User: What surface of the target does this minibinder cover? The target is a putative HTH-type transcriptional regulator from Lactobacillales.

Target: MEILINTKEKIVNLGLELIQTRGINGFSFADIAKVIDIKKASIHYYFPSKTDLIEAVLEKYSTNFFEALEQSTASTLKAKLEYYTSLYRMNLMEGRICLCSDLAMDTYNLNDSINNKVGDFFQKNISWLEKQFTEYKSSQKASEFFAGIQGAQLISRNQKRIDYFDEVITKSIDDLLLSVEK

Starting binder: MEFLNNGLNKNFYDRFESFVLKRKDKDLDDVAEEYKEIVKEAGFKEIVDYVDEFADYIREERQ

This is the structural model for those sequences.
């Protein structure tokens, strides 16, 4: 029935939020069951283990991120970077950070499949950024910009300072433009 | 729903649904108004207009 189909999707969406806010060690299937008002066994029907849930969450996050990125109508490099960083800014307004940065902090608690997919997400971001450069291609500059966004997210969420994120991002965009558009 | 064919709108709908699930004891229209402020502050003014449609879709699901 339509209700049963939506239950699996609700579990994944809530799992995504919980990882993005509390990390993989900050919630249990019992927590999800209470919010959705189902039995814990029902969650195990869809996801035998927390690892199975994390894999589904990661697939959804990565797909959703790049689909949202493809909705951009920006034409200048500056506007493309502003839209790109706005996708990370959206997380901060909900107390979230990048899922893959959360997962990367727990490398020892995750299997190789998940850690490799996290790395693939990072590489796809860096590759996408470099593809937008107009004059000088540089994976190093793309990587530096990406790392700066992740660091700004961590500090901004901890300090509850979206203005700090905006200041860092504005400077980082300006510096990148000078580097790749000379 | 037509709005769900857009990947950005689908993403915000999923976020809104989780937001509502954690606020089941509140009036859905009040929750929608709260979420509009979050979306506006996030810089996604174009999504603000869809939040009422998200709420309508959830209201239909509850029946």
């Amino acid at each position: 029935m339509e209700i049963l189909i939506n239950t699996k999707e609700k579990i994944v969406n809530l799992g995504l939020e919980l990882i993005q806010t509390r990390g993989i060690n900050g919630f249990s299937f019992a927590d999800i069951a209470k919010v959705i008002d189902i039995k814990k066994a029902s969650i195990h029907y869809y996801f035998p283990s927390k690892t199975d849930l994390i894999e589904a969450v990661l697939e959804k996050y990565s797909t959703n991120f790049f689909e949202a990125l493809e909705q951009s109508t920006a034409s200048t490099l500056k506007a493309k970077l502003e839209y790109y960083t706005s996708l990370y800014r959206m997380n901060l307004m909900e107390g979230r950070i990048c899922l893959c940065s959360d997962l990367a902090m727990d490398t020892y608690n995750l299997n190789d499949s998940i850690n490799n997919k996290v790395g693939d997400f990072f590489q796809k971001n860096i590759s996408w950024l470099e593809k937008q450069f107009t004059e000088y291609k540089s994976s190093q500059k793309a990587s530096e910009f990406f790392a700066g966004i992740q660091g700004a997210q961590l500090i901004s969420r901890n300090q509850k300072r979206i203005d700090y994120f905006d200041e860092v991002i504005t400077k980082s965009i300006d510096d990148l433009l000078l580097s790749v558009e000379k | 729903m037509e709005f769900l064919n857009n990947g950005l709108n689908k993403n915000f709908y999923d976020r809104f649904e989780s937001f509502v699930l954690k606020r089941k004891d509140k009036d859905l229209d009040d929750v929608a108004e709260e979420y509009k402020e979050i979306v506006k502050e996030a810089g996604f003014k174009e999504i603000v207009d869809y939040v009422d449609e998200f709420a309508d879709y959830i209201r239909e699901e509850r029946q």

Expert: It covers a mostly helical face, with a polar stretch around target K10, N13, E17 and K60 and a greasier patch at target M90 and M93, bordered by E94. All structures here are predicted, and every binding outcome is computed from them rather than measured. Each trial mutates the parent, meaning the best binder so far.

User: Binder Y35 hydrogen-bonds to target E94, and binder F44 rests on target S86, L87 and M90. Should Y35F+F44L be avoided?

Expert: Yes, predicted binding drops sharply, and no reliable bound arrangement emerges. Losing the hydroxyl, the ring at position 44, or both could be responsible.

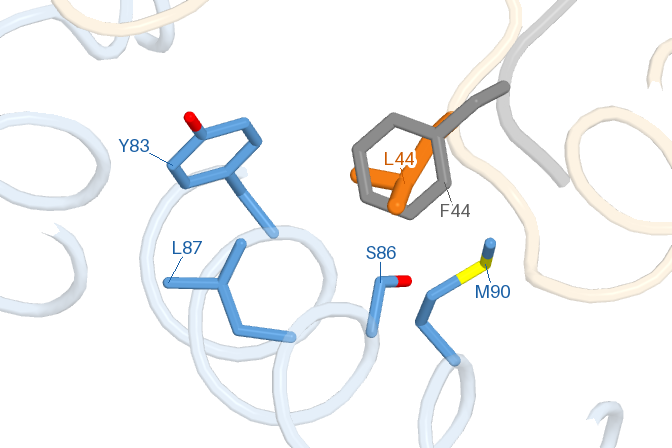
Binder F44L, with the old side chain gray and the new one orange, beside target Y83, S86, L87 and M90 in blue. Here and below, any dashes link polar atoms that lie close in one sampled model; some don't hold up in repeat predictions, and the text doesn't count them.

User: Binder K22 forms a salt bridge with target E17, and binder I38 lies against target M93. Would K22L+I38L+F44L hurt how this binder sticks?

Expert: Yes, it's predicted to hurt. Binder L22 trades the salt bridge for packing against target L14, E17 and V35. Binder L38 only grazes the methionines, and binder L44 misses target L87. Looser packing there may contribute.

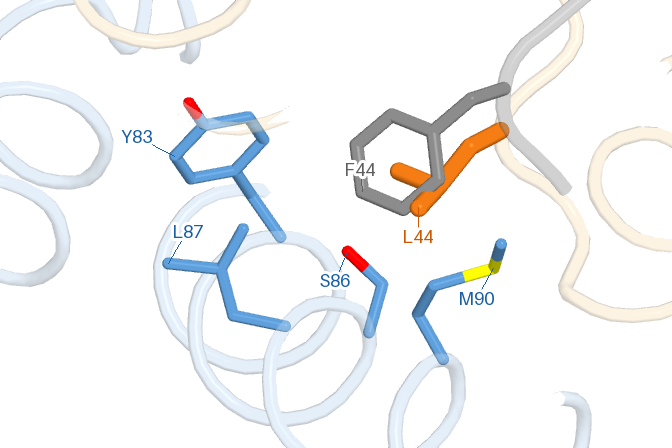
Binder F44L near target S86, L87 and M90.

User: Binder F12 touches target M90, and binder E61 hydrogen-bonds to target N6. Would F12A+F44L+E61Y be worth keeping?

Expert: No, modelled binding declines steeply, leaving the binder's placement uncertain. Stripping aromatic rings from around target M90 is a plausible cause, though E61Y may share the blame.

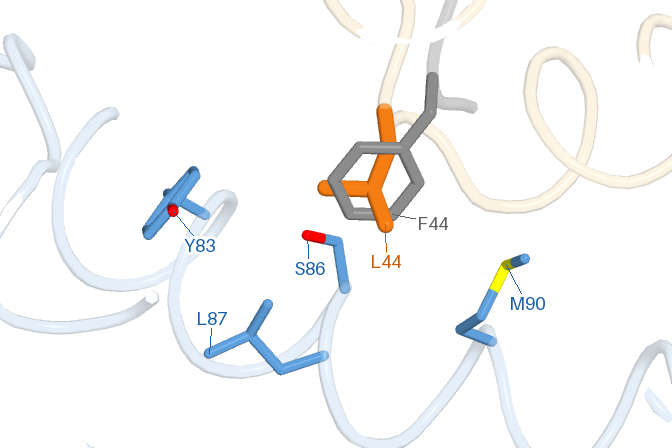
Binder F44L with target Y83, S86, L87 and M90.

User: Binder R15 packs against target M90, hydrogen-bonds to N91 and pairs with E94. Binder L21 touches target K10, while binder E41 contacts target R89 and M93. Where does R15S+L21F+E41I land relative to the parent?

Expert: Far below it in predicted binding, with no dependable docking. Serine has neither arginine's reach nor its charge, which may matter, but the mutations aren't tested separately.

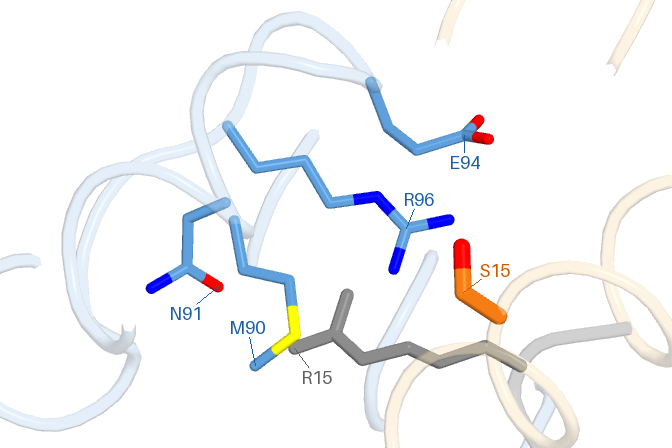
Binder R15S among target M90, N91, E94 and R96.

User: Binder D14 hydrogen-bonds to target N13 and pairs with target K60, and binder E41 rests on target M93. Should D14E+E41K be avoided?

Expert: Yes, this pair lowers predicted binding. Binder K41 preserves the old contacts, including a backbone hydrogen bond to target R89. Binder E14 keeps its salt bridge but loses target N13 and approaches target E9, possibly adding repulsion.

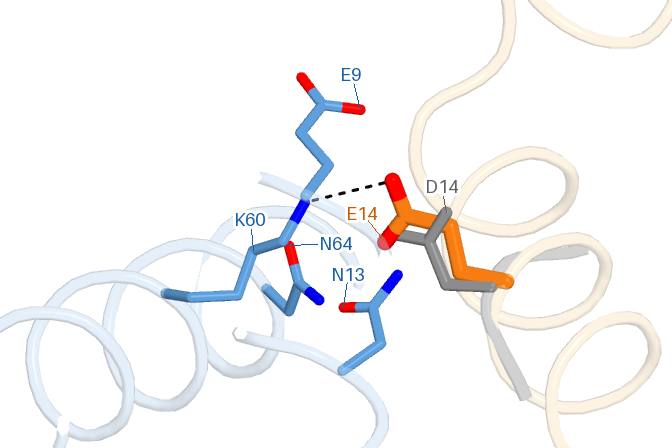
Binder D14E beside target E9, N13, K60 and N64.

User: Binder K10 sits near the like-charged target K60, and binder F44 touches target M90. Would K10R+F44L hurt binding?

Expert: Yes, it's predicted to hurt badly. Without a trustworthy complex, contacts can't explain why, although F44L keeps appearing in losing variants.

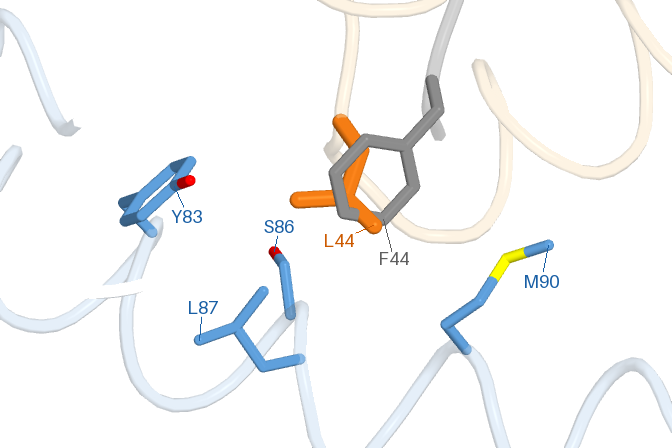
Binder loop mutation F44L facing target S86, L87 and M90.

User: K10L+Y35L replaces the lysine near target K60 and the tyrosine bonded to target E94. Would it be worth adopting?

Expert: No, expected binding falls a long way, and the binder finds no convincing placement. Any relief from repulsion may be outweighed by putting leucines beside charged target residues.

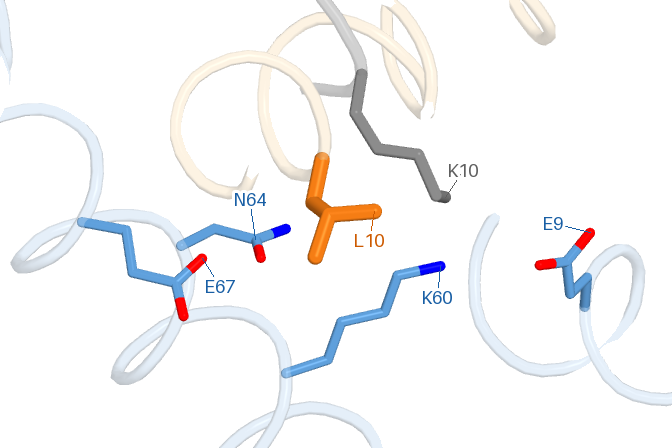
Binder K10L among target E9, K60, N64 and E67.

User: K10N+E41W changes that same lysine and the glutamate lying on target M93. Where does it land?

Expert: Far below the parent, by prediction, with no clear binding mode. Tryptophan might be too bulky there, but the cause is unresolved. The starting binder remains the parent.

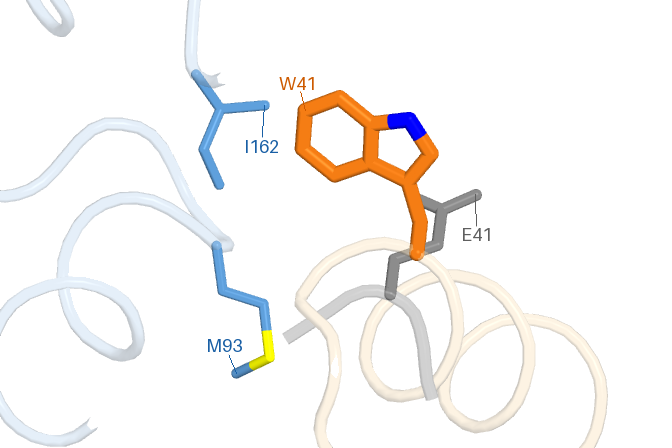
Binder E41W with target M93 and I162.

User: Binder D14 contacts target N13 and K60, binder S18 only brushes target N13, L14 and E17, and binder I38 meets target M93. Should D14E+S18V+I38Y be avoided?

Expert: No, it boosts predicted binding and becomes the parent. Binder V18 nestles against the residues serine only brushed. Binder E14, though close to target E9, retains target N13 and K60 and hydrogen-bonds to N64. Binder Y38 makes little contact, and binder Y35 loses its bond to target E94. Valine's extra nonpolar bulk plausibly helps, but its contribution isn't isolated.

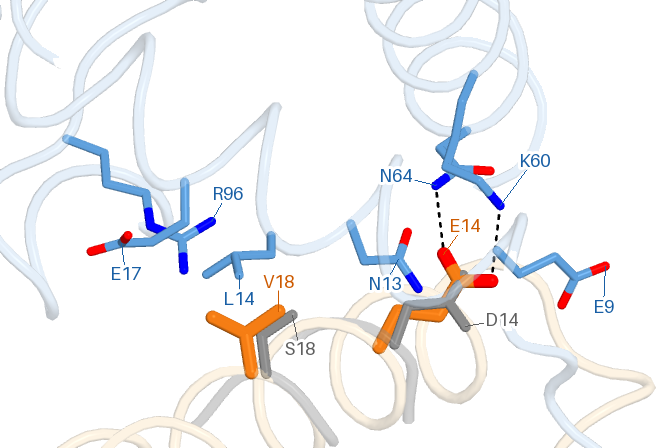
Binder D14E+S18V beside target N13, L14, E17, K60 and N64.

User: Binder E17 leans on target K10, and binder K24, in a loop, hydrogen-bonds to the backbone of target K34 and V35. Would E17R+K24M hurt?

Expert: Yes, a large loss is predicted, and the docking becomes unreliable. Arginine probably repels target K10, and methionine's side chain cannot donate those hydrogen bonds.

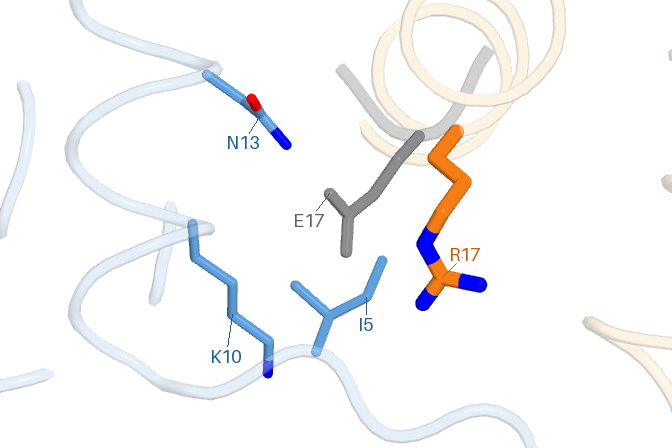
Binder E17R near target I5, K10 and N13.

User: Binder Y13 has no consistent target contact, while binder E17 touches target K10. If Y13F+E17D were adopted, would it be worth keeping?

Expert: Yes, modelled binding improves, making this the parent. Binder F13 packs against target L4 and I5, while binder D17 touches target I5 and forms a salt bridge with target K10. Binder M1, L4 and Y57 also gather on target L4. Together, the mutations seem to let the target's greasy N-terminal loop settle against the binder.

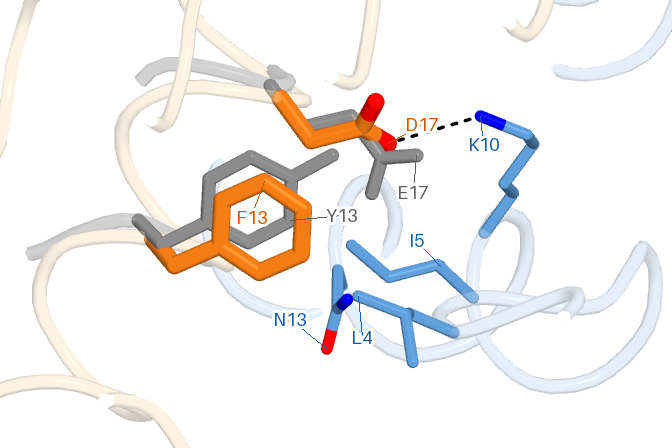
Binder Y13F+E17D with target L4, I5, K10 and N13.

User: Binder Y35 now only skims target E94, and binder F44 rests on target S86 and M90. Where does Y35H+F44L land?

Expert: Far below the parent in the predictions, without a credible bound arrangement. Binder Y35 contributes little direct contact, so the loss may reflect F44L or a disturbed binder fold.

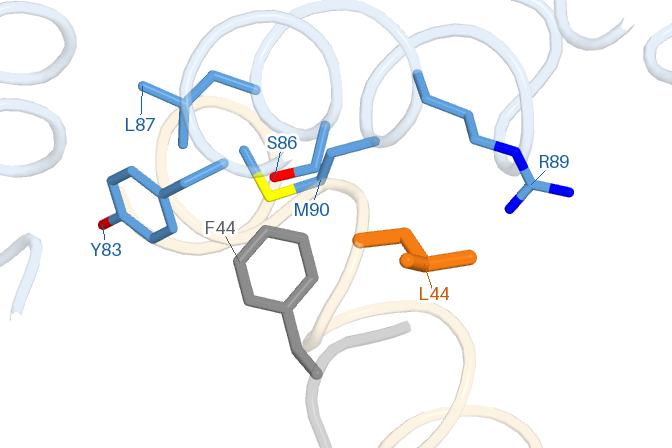
Binder F44L, laid onto the earlier design's pose, near target S86, L87, R89 and M90.

User: Binder Y57, on the third helix, packs against target M1 and L4 and hydrogen-bonds to the latter's backbone. Binder F44 still meets target S86 and M90. Should F44T+Y57H be avoided?

Expert: Yes, computed binding drops heavily. Binder T44 makes no lasting contact, and binder H57 keeps only the packing against target L4. The smaller side chains probably loosen both nonpolar patches.

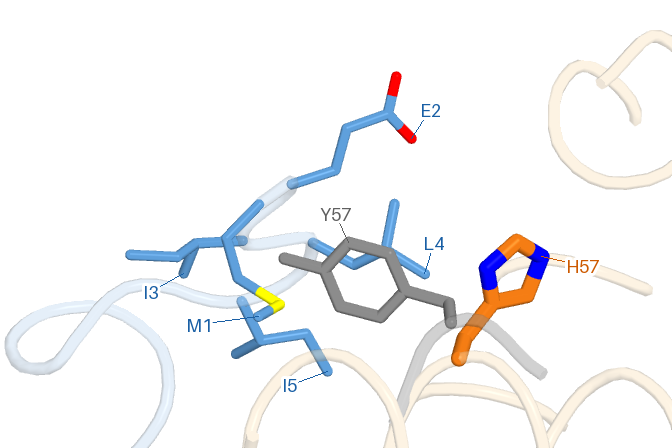
Binder Y57H beside target M1, E2, I3, L4 and I5.

User: Binder E14 engages target N13, K60 and N64, and binder V18 sits against target N13, L14 and E17. Would E14S+V18A weaken the grip?

Expert: Yes, it's expected to. Binder S14 offers target K60 a hydrogen bond in place of a salt bridge, and binder A18 no longer reaches target L14. Both charge and bulk may count here.

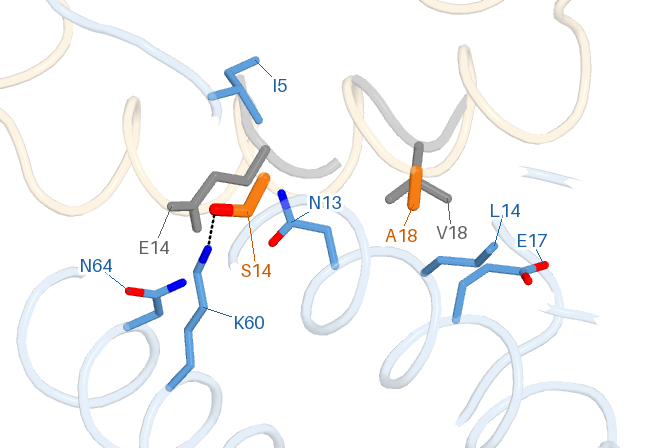
Binder E14S+V18A with target N13, L14, E17, K60 and N64.

User: Binder G7 scarcely reaches target Q71, and binder K10 currently has no stable partner. Would G7S+K10R be worth keeping?

Expert: Yes, predicted binding improves, and it becomes the parent. Binder S7 hydrogen-bonds to target E67 and Q71. Binder R10 bonds to the backbone of target L4 and forms a salt bridge with target E9. These polar links likely secure the start of the first helix, and they suggest that the earlier K10R loss depends on F44L or on that parent.

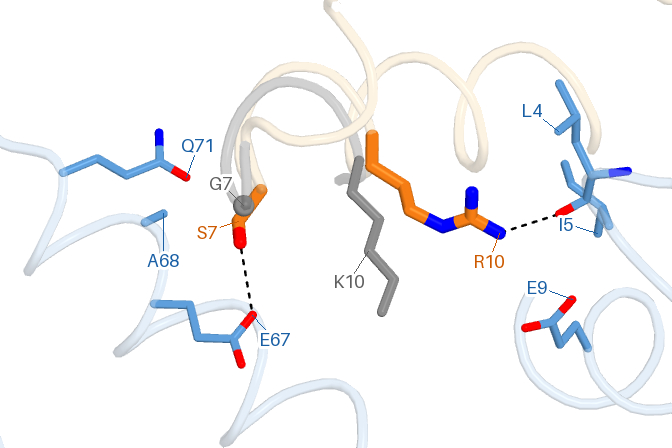
Binder G7S+K10R among target L4, E9, E67 and Q71.

User: Binder S7 bonds to target E67 and Q71, while binder N11 lightly touches target N64 and M90. Where does S7G+N11S land?

Expert: Below the parent in modelled binding. Binder G7 retains only a backbone bond to target Q71, and binder S11 stays marginal. Binder R10 shifts from target L4 and E9 to target N64 and E67. This supports a role for the hydroxyl at binder position 7, though N11S may contribute.

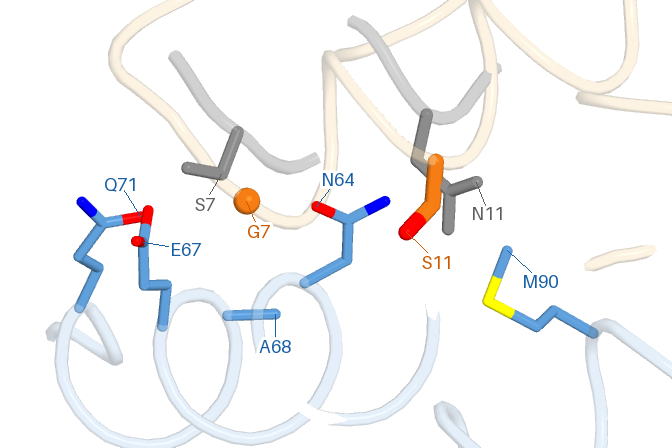
Binder S7G+N11S near target N64, E67, Q71 and M90.

User: Binder R10 holds target L4 and E9, binder F13 covers target L4 and I5, and binder G43 grazes target R89. Should R10K+F13I+G43Q be avoided?

Expert: Yes, predicted binding falls sharply. Binder K10 has no steady partner, binder I13 hardly reaches target I5, and binder Q43 still only grazes target R89. Binder E60 and E61 also lose target M1, suggesting that the target's N-terminal loop slips away.

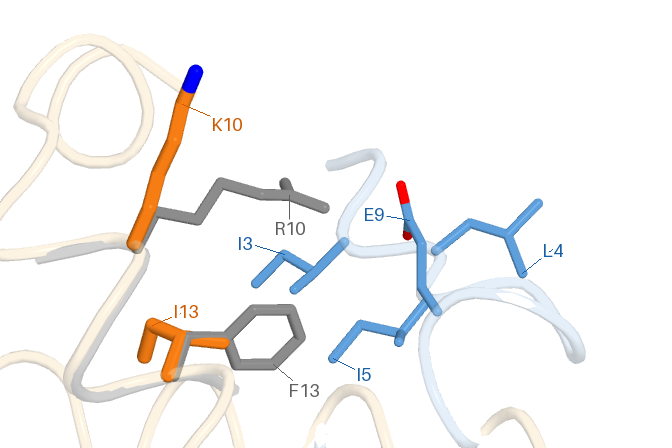
Binder R10K+F13I beside target I3, L4, I5 and E9.

User: Which design comes out best overall?

Expert: The one carrying G7S+K10R+Y13F+D14E+E17D+S18V+I38Y. Its predicted binding is far better than the starting binder's, and its interface is modelled with confidence.

Final binder: MEFLNNSLNRNFFERFDVFVLKRKDKDLDDVAEEYKEYVKEAGFKEIVDYVDEFADYIREERQ

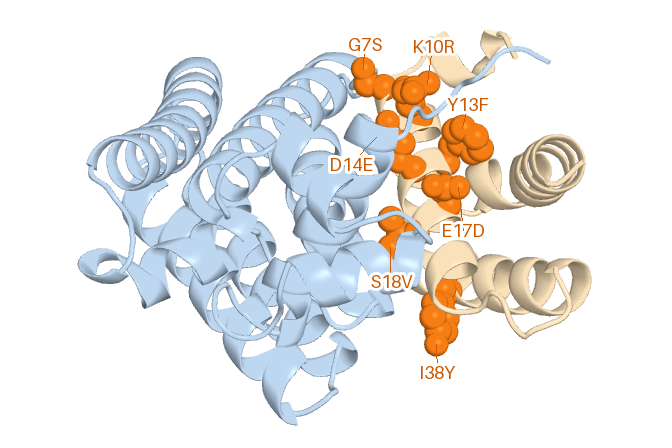
The whole final complex, with the target pale blue, the binder pale orange and side chains that differ from the start as orange spheres.

User: What does this target want from a binder?

Expert: The predictions favor an interface carried mainly by the binder's first helix, though the mutations come in groups, so individual preferences are inferences.

For packing, they favor aromatic binder residues: F13 and Y57 against the target's N-terminal loop, and F12 and F44 against target M90. A compact nonpolar side chain like binder V18 suits target L14.

For polar contacts, they favor a small hydrogen-bond donor like binder S7 beside target E67 and Q71, along with complementary charges. Binder R10, R15 and K22 pair with target E9, E94 and E17 respectively, while binder E14 and D17 pair with target K60 and K10.

They argue against shrinking those aromatics, trimming binder positions 14 and 18 together, or pointing a positive charge at target K10. Every variant replacing binder F44 fares worse. Still, a losing combination doesn't rule out each of its members: D14E and K10R both appear in predicted losses, and both belong to the best design.